# An antibody Fv against a DUF305 domain-containing protein

An arginine projecting from a helix, within reach of several antibody loops, marked the binding site on this DUF305 domain-containing protein from Alphaproteobacteria. All structures and binding effects here were model predictions, and experiments might show otherwise.

Target sequence: MQNYRIDNLHPEISMKPALLAAFLLAPLPLLAQEADHSGHMMHGNESPATMAFMEANMKMHGAMEIEYTGDADIDFVRGMIAHHQGAIDMARVVLEHGDDPEVKKLAEEIIAAQESEIRWMTEWLEKNGG

Starting Fv, numbered sequentially along each chain: VH: EVQLVQSGAEVKKPGSSVKVSCKASGYTFRRYNISWVRQAPGQGLEWMGEISPLSGITYYAQKFQGRVTITADESTSTAYMELSSLRSEDTAVYYCARLDATSKGPLYWGQGTLVTVSS VL: NFMLTQPHSVSESPGKTVTISCTRSSGSIISGFVQWYQQRPGSAPTTVIYRNSRRLSGVPDRFSGSIDSSSNSASLTISGLKTEDEADYYCQSYDYIYQRAVFGGGTKLTVL

Backbone model:
């Protein structure tokens, strides 16, 4: 007897999964060199944007360390909230530090879609004892 | 400079409602969440809820679920908190705050609005 | 759901250093950023530390924030204490599973 809400699909979700993966793979500039060698983030630019992306990534890794219950539905929903929050954090970094209006528009669309999905996931957990 | 300016103090009777406004300036309003936090006399900070003006999504503390409504008006860059069925224990200073983008914690605070509930 | 526990009060002399702890009851302290707020009597809170360790613009560099995963806690450290630092201090983190802010109970700092 399954208590799943399979029919609760958000139309905006169908467009966003591929865009989410692209954000997770965004490269740091390889050739951006700063005179300040003390900031051994040597894998990229040490700009305020780079620091903000690194902070968001570190927080996401901490949030993804959930204790599994063994219930695949609960464990998926809890982990996916953390993952979605990480995508929102990266999108907000680019809204604050980015210059390209098309990328910023995409970031706002990602935030809205991911917030809608988090709302559904949180409500599902409340109903199902997660 | 980010500023949050709240509406003035109110005196209310038990059973009534109050609606506090929070006018934001100095940033793109839709891009940052706003939360409401209250403080009863001599007490600590108590989170009431938050809104994303971008999506319209709201979250409320369980204690206030059913009594609180948080809204945002992009055209005026103003957030509102309405608390209904007021009781004497709702006497507090009510703060709005603009949240940090990644931590979702208050970064800039309004000046506070004293709401006094007395018969 | 988790709680953040702070000492009820701390005191120290001008010029000395004080550390205010903030211990998370369940789940890891690193799963969310920790903020610190200062509130002087009769005033609104102000943010002093965000994202664990960043100072908000205008906050003196004698204020610092840190995280200790092994004790599952955050700390606000104030060096070179001044009488103007006498205030209530609150830590706060966020529960991303249920989308709610969690505040510590507050710590009254007295500078004697």
């Amino acid at each position: 007897m399954q208590n799943y809400r399979i029919d609760n699909l958000h139309p905006e979700i169908s467009m966003k999964p591929a865009l989410l993966a692209a954000f997770l793979l965004a490269p740091l500039p390889l050739l951006a060199q700063e005179a300040d060698h003390s900031g051994h983030m040597m894998h990229g630019n040490e700009s305020p944007a780079t620091m903000a992306f690194m902070e968001a990534n570190m927080k996401m890794h901490g949030a993804m360390e959930i204790e599994y219950t063994g219930d695949a539905d609960i464990d998926f929903v809890r982990g996916m909230i953390a993952h979605h929050q990480g995508a929102i954090d990266m999108a907000r970094v680019v809204l604050e530090h980015g210059d390209d209006p098309e990328v910023k528009k995409l970031a706002e669309e990602i935030i809205a879609a991911q917030e809608s999905e988090i709302r559904w996931m949180t409500e599902w957990l409340e109903k199902n004892g997660g | 400079e980010v500023q949050l300016v709240q509406s003035g103090a109110e005196v209310k009777k038990p059973g009534s409602s109050v609606k506090v406004s929070c006018k934001a300036s100095g940033y793109t309003f839709r891009r940052y969440n706003i939360s409401w936090v209250r403080q009863a006399p001599g007490q600590g900070l108590e989170w009431m809820g938050e809104i994303s003006p971008l999506s319209g999504i709201t979250y409320y503390a369980q204690k206030f679920q059913g009594r609180v409504t948080i809204t945002a008006d992009e055209s005026t860059s103003t957030a509102y908190m309405e608390l209904s069925s007021l009781r004497s224990e709702d006497t507090a200073v009510y703060y709005c705050a603009r949240l940090d983008a990644t931590s979702k914690g208050p970064l800039y605070w309004g000046q506070g609005t004293l709401v006094t509930v007395s018969s | 759901n988790f709680m953040l526990t702070q000492p009820h009060s701390v005191s120290e002399s001008p010029g000395k250093t004080v550390t205010i702890s903030c211990t998370r009851s369940s789940g890891s302290i690193i799963s969310g950023f920790v903020q610190w707020y200062q509130q002087r009597p009769g005033s609104a809170p102000t943010t002093v530390i965000y994202r664990n360790s960043r100072r908000l613009s205008g906050v003196p560099d004698r204020f610092s924030g840190s995280i200790d995963s092994s004790s599952n806690s955050a700390s606000l450290t104030i060096s070179g204490l001044k009488t103007e630092d006498e205030a209530d201090y609150y830590c706060q983190s966020y529960d991303y599973i249920y989308q709610r802010a969690v505040f510590g109970g507050g710590t009254k700092l007295t500078v004697l």

That arginine, target Arg92, met heavy-chain Arg31, Asn33 and Ala101. Heavy-chain CDR-H2 followed the target helix bearing Glu108, Glu115 and Arg119, while the light chain covered target Glu55 and Lys59 and reached the target's C-terminus. The starting Fv was the first incumbent, the running best on which mutations were made.

## Heavy-chain Ser55→Pro, light-chain Tyr98→Glu

With heavy-chain Ser55→Pro and light-chain Tyr98→Glu, the Fv was predicted to bind far worse. The serine had hydrogen-bonded to target Glu115, and the tyrosine had rested against Glu126 while bonding to the Gly130 backbone. Proline lacks a hydroxyl and glutamate might repel target Glu126, but the modelled complex was too uncertain to confirm either explanation.

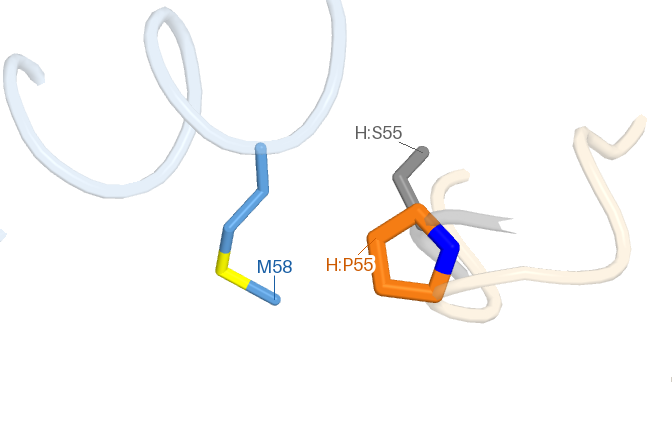
Heavy-chain Ser55→Pro near target Met58, with the old binder overlaid on the new pose, the old side chain gray, the new orange and the target blue. Dashes in these pictures mark polar contacts in a single prediction; some don't hold up in repeat predictions, and the text doesn't count them.

## Heavy-chain Thr102→Arg, light-chain Tyr98→Thr

Heavy-chain Thr102→Arg with light-chain Tyr98→Thr made predicted binding much worse. The original threonine had lain against target Asp89, its backbone bonded to Lys59. No reliable pose emerged, so crowding by arginine and loss of the tyrosine's contacts both remained possible causes.

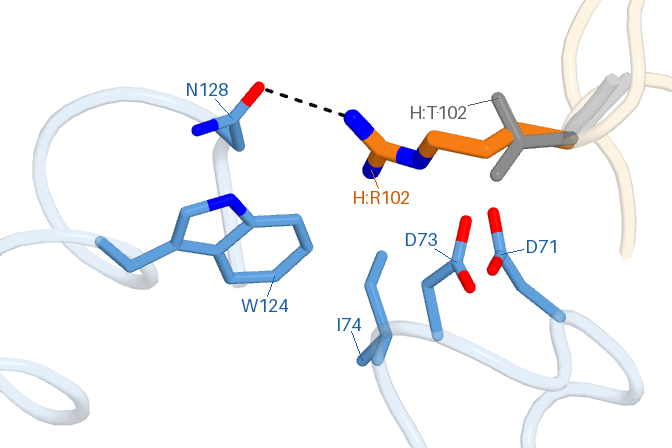
Heavy-chain Thr102→Arg, old binder overlaid on the new pose, with target Asp71, Asp73 and Trp124.

## Heavy-chain Tyr32→Lys and Tyr59→Arg

The heavy-chain mutations Tyr32→Lys and Tyr59→Arg gave a design predicted to bind far worse. Lysine formed a salt bridge with target Glu96, and arginine with Glu126. However, Tyr59's packing and hydrogen bond to target Arg119 disappeared, the Fv shifted, and heavy-chain Thr102 lost its bond to target Lys59. The new charge pairs apparently could not compensate.

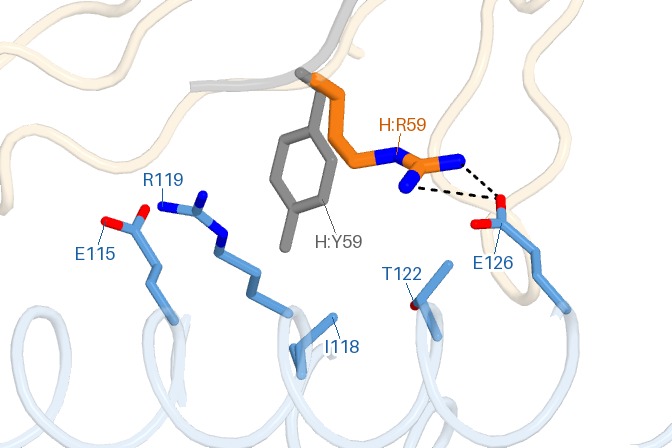
Heavy-chain Tyr59→Arg with target Glu115, Arg119 and Glu126.

## Light-chain Ser31→Trp and Leu56→Pro

Predicted binding was far worse after light-chain Ser31→Trp and Leu56→Pro. The serine had only grazed target Gly62 and Ala63, and the leucine had made no lasting contact. The mutant could not be placed with confidence, and those sparse contacts did not explain why.

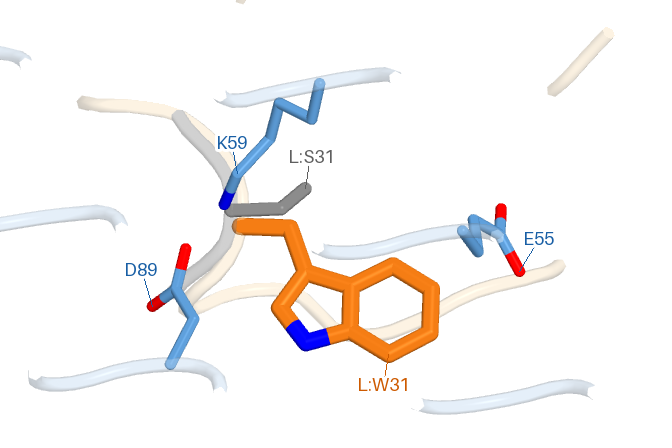
Light-chain Ser31→Trp, old binder overlaid on the new pose, with target Glu55, Lys59 and Asp89.

## Heavy-chain Arg30→Ile and Asn33→Asp

Carrying heavy-chain Arg30→Ile and Asn33→Asp, the Fv was predicted to bind about as well as the incumbent. Isoleucine gave up the salt bridge to target Glu108. Aspartate turned a hydrogen bond with target Arg92 into a salt bridge, but sat near the similarly charged Glu115. Gains and losses may have cancelled, and neither mutation was kept.

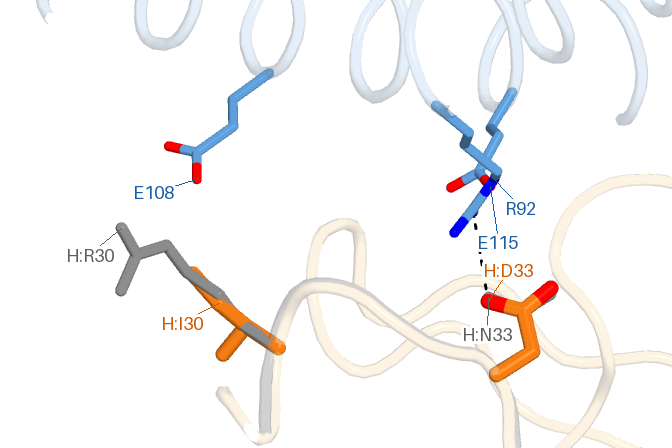
Heavy-chain Asn33→Asp and Arg30→Ile with target Arg92, Glu108 and Glu115.

## Heavy-chain Thr58→Met, light-chain Ser31→Phe and Arg54→Ser

This trial combined heavy-chain Thr58→Met with light-chain Ser31→Phe and Arg54→Ser, and was predicted to bind much worse. Of the replaced residues, only the arginine had made a substantial contact, a salt bridge to target Glu55. Serine was perhaps too short to substitute, though no trustworthy pose was available to check.

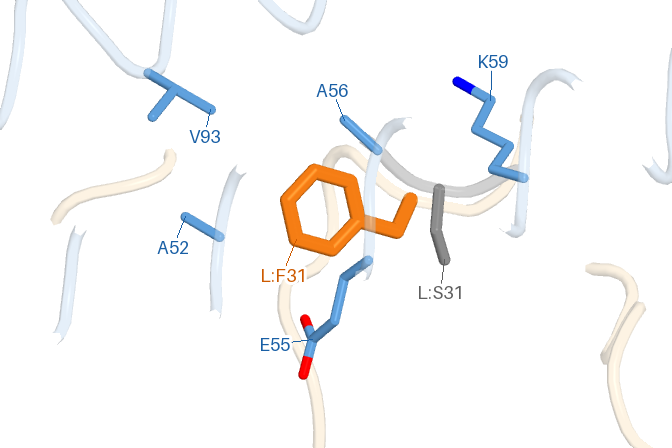
Light-chain Ser31→Phe, old binder overlaid on the new pose, with target Glu55, Ala56 and Lys59.

## Heavy-chain Arg30→Leu and Arg31→Lys

Heavy-chain Arg30→Leu and Arg31→Lys left predicted binding far worse. Both arginines had paired with target Glu108, and Arg31 had also leaned on target Leu95. Since lysine preserved the charge at position 31, side-chain shape may have mattered, but the new contacts could not be resolved.

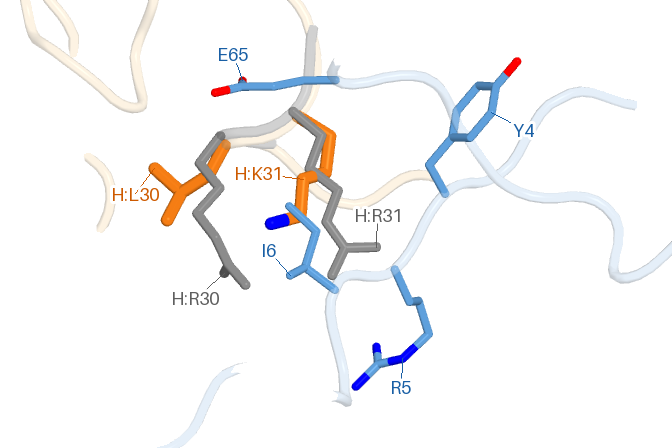
Heavy-chain Arg31→Lys and Arg30→Leu, old binder overlaid on the new pose, with target Tyr4, Arg5 and Glu65.

## Heavy-chain Arg31→Tyr and Asn33→Val, light-chain Arg54→Tyr

The design with heavy-chain Arg31→Tyr and Asn33→Val plus light-chain Arg54→Tyr was predicted to bind better and became the incumbent. Heavy-chain Tyr31 retained the contacts with target Arg92 and Leu95, packed against and hydrogen-bonded to Glu108, and removed a positive charge from beside Lys104. Light-chain Tyr54 similarly exchanged a salt bridge with target Glu55 for packing and a hydrogen bond, and reached Met51.

Valine surrendered the hydrogen bond to target Arg92, and heavy-chain Thr102 its bond to target Lys59. Broader packing and less repulsion plausibly outweighed these losses, although no mutation was tested alone.

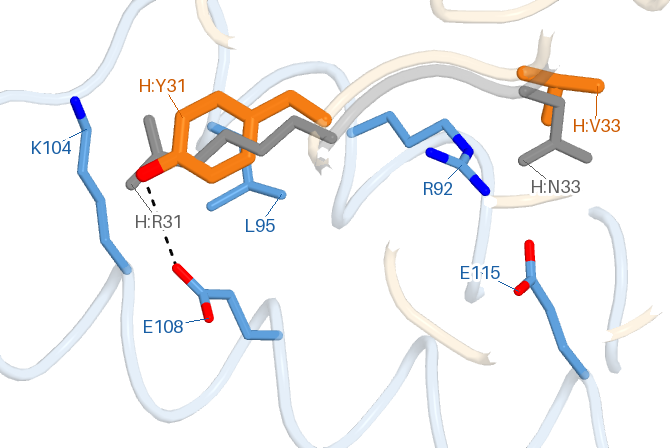
Heavy-chain Arg31→Tyr and Asn33→Val with target Arg92, Leu95, Lys104 and Glu108.

## Heavy-chain Tyr59→Val, light-chain Tyr98→Asn

After heavy-chain Tyr59→Val and light-chain Tyr98→Asn, the Fv was predicted to bind worse. The smaller side chains let go of target Arg119 and Gly130, respectively. The pose moved, and heavy-chain Tyr31 lost its hydrogen bond to target Glu108. Either replaced tyrosine may have helped hold the Fv in position.

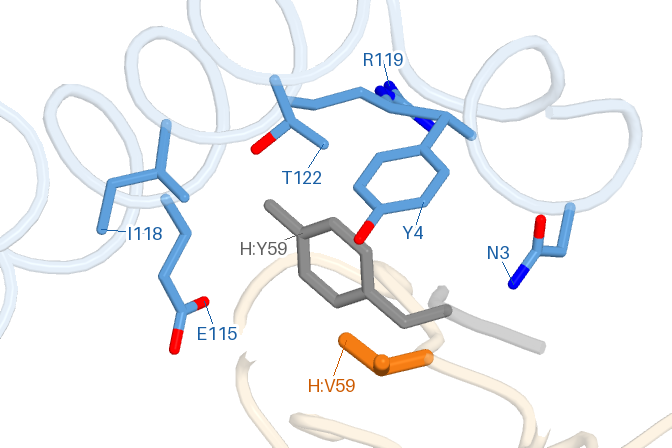
Heavy-chain Tyr59→Val with target Tyr4, Glu115 and Arg119.

## Heavy-chain Ile57→Thr and Ser103→Asp, light-chain Ser31→Trp

Heavy-chain Ile57→Thr and Ser103→Asp with light-chain Ser31→Trp left predicted binding essentially unchanged, and the incumbent stayed. Aspartate gained a salt bridge to target Lys59, and tryptophan lay against Ala63 and Ile66, so a large ring could fit there. Threonine lost isoleucine's packing along target Glu115, Ser116 and Arg119, possibly offsetting those gains.

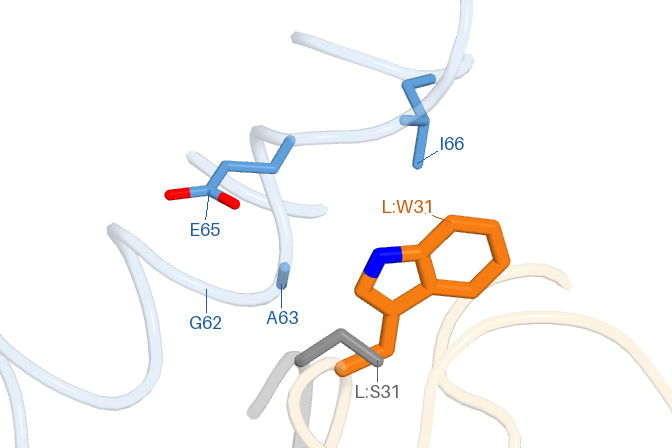
Light-chain Ser31→Trp with target Ala63, Glu65 and Ile66.

## Light-chain Ile30→Lys and Gly32→Ala

Light-chain Ile30→Lys and Gly32→Ala produced an Fv predicted to bind better, and both were carried forward. Isoleucine had packed against target Gly62, whereas lysine only brushed that region, including Glu65. Alanine, like glycine, scarcely met target Lys59.

As the pose shifted, heavy-chain Thr102 regained its bond to target Lys59 and light-chain Arg51 lost its salt bridge to target Glu55. Charge attraction or a stiffer loop might have helped, but the contacts offered no clear explanation.

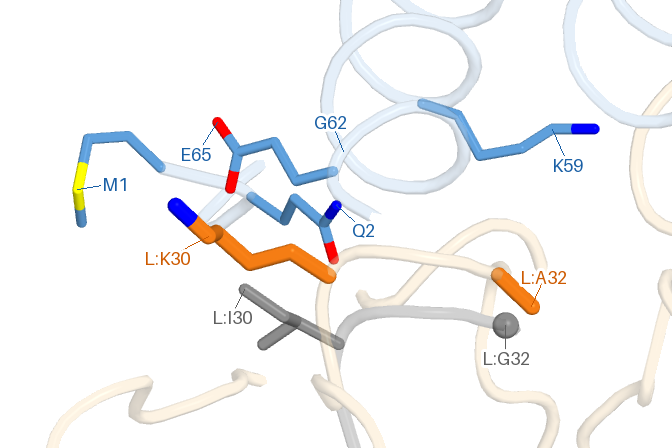
Light-chain Ile30→Lys and Gly32→Ala with target Lys59, Gly62 and Glu65.

## Heavy-chain Tyr31→Val and Ser52→Arg

With heavy-chain Tyr31→Val and Ser52→Arg, predicted binding became far worse. Valine still touched target Arg92 and Leu95 but lost Glu108. Arginine lay against target Glu115 without forming a salt bridge or replacing serine's hydrogen bond. The Fv moved, detaching heavy-chain Thr102 from target Lys59 and Asp89 and bringing heavy-chain Lys104 near the positive target Arg92. Poorly matched side-chain sizes were a plausible cause.

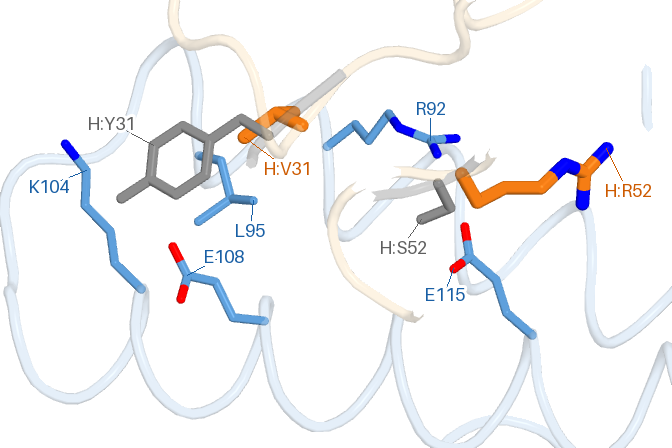
Heavy-chain Tyr31→Val and Ser52→Arg with target Arg92, Leu95, Glu108 and Glu115.

## Heavy-chain Leu54→Ile, light-chain Leu56→Pro

The Fv bearing heavy-chain Leu54→Ile and light-chain Leu56→Pro was predicted to bind better and replaced the incumbent. Isoleucine covered target Glu108, Ile111 and Ala112 just as leucine had, while proline made no steady contact. Elsewhere, heavy-chain Tyr32 gained a hydrogen bond to target Glu96, and heavy-chain Ala101 settled against target Arg92. The benefit may therefore have come indirectly, from either mutation.

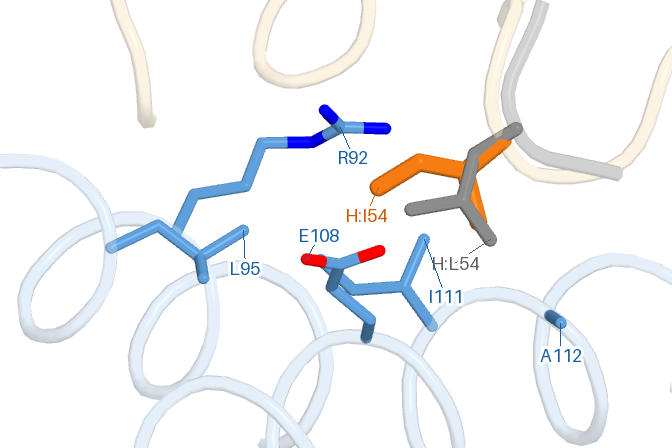
Heavy-chain Leu54→Ile with target Glu108, Ile111 and Ala112.

## Heavy-chain Ser55→Val and Tyr59→Asp, light-chain Phe33→Tyr

Heavy-chain Ser55→Val and Tyr59→Asp, together with light-chain Phe33→Tyr, gave much worse predicted binding. Valine touched target Ala112 but could not hydrogen-bond to Glu115. Aspartate formed a salt bridge with target Arg119, which lost its packing against heavy-chain positions 57 and 59. The new tyrosine kept contact with target Lys59 but not Glu55, and light-chain Lys30 lost a salt bridge it had by then formed with target Glu65. Again, a new charge pair seemed insufficient to cover the losses.

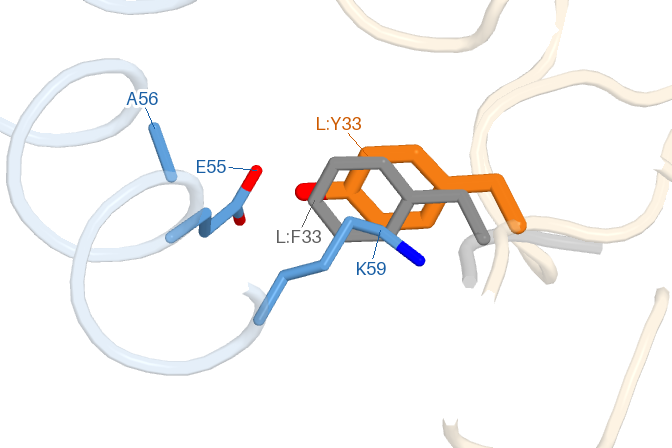
Light-chain Phe33→Tyr with target Glu55, Ala56 and Lys59.

## The resulting Fv

The best design carried heavy-chain Arg31→Tyr, Asn33→Val and Leu54→Ile, with light-chain Ile30→Lys, Gly32→Ala, Arg54→Tyr and Leu56→Pro. It was predicted to bind far better than the start, with a confidently modelled interface.

Final sequence: VH: EVQLVQSGAEVKKPGSSVKVSCKASGYTFRYYVISWVRQAPGQGLEWMGEISPISGITYYAQKFQGRVTITADESTSTAYMELSSLRSEDTAVYYCARLDATSKGPLYWGQGTLVTVSS VL: NFMLTQPHSVSESPGKTVTISCTRSSGSIKSAFVQWYQQRPGSAPTTVIYRNSYRPSGVPDRFSGSIDSSSNSASLTISGLKTEDEADYYCQSYDYIYQRAVFGGGTKLTVL

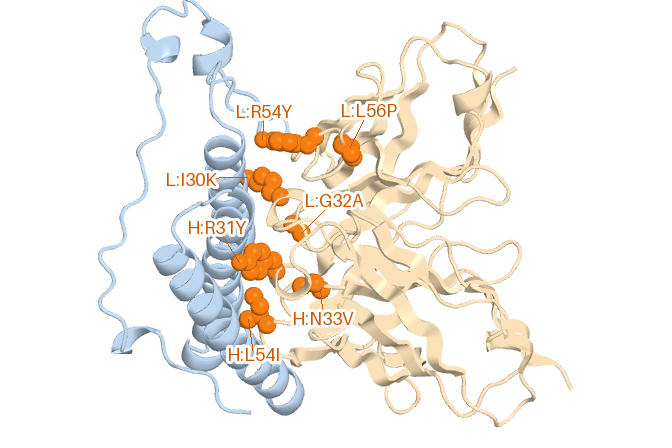
The final complex, with the target pale blue, the binder pale orange and side chains differing from the start as orange spheres.

## What the target wanted

On the heavy chain, the predictions favored tyrosine at 31 against target Leu95 and Glu108, and a branched hydrophobic residue at 54 over target Ile111 and Ala112. Small hydroxyl side chains at heavy-chain 52 and 55 suited target Glu115, while heavy-chain Ile57 and Tyr59 supported target Arg119. Compact heavy-chain Ala101 and Thr102 fitted against target Arg92 and Asp89.

On the light chain, they favored aromatic residues at 33, 54 and 96 around target Glu55 and Lys59, lysine at 30 near target Glu65, and tyrosine at 98 by the target's C-terminus. Both introduced tyrosines kept their glutamate packing in the final model without their side-chain hydrogen bonds, suggesting that the rings mattered more.

The predictions argued against trading packing at heavy-chain 59 for a salt bridge, putting arginine at heavy-chain 52 or 102, or replacing heavy-chain Ser55 or light-chain Tyr98. Because mutations always came in groups, each of these preferences remained an inference.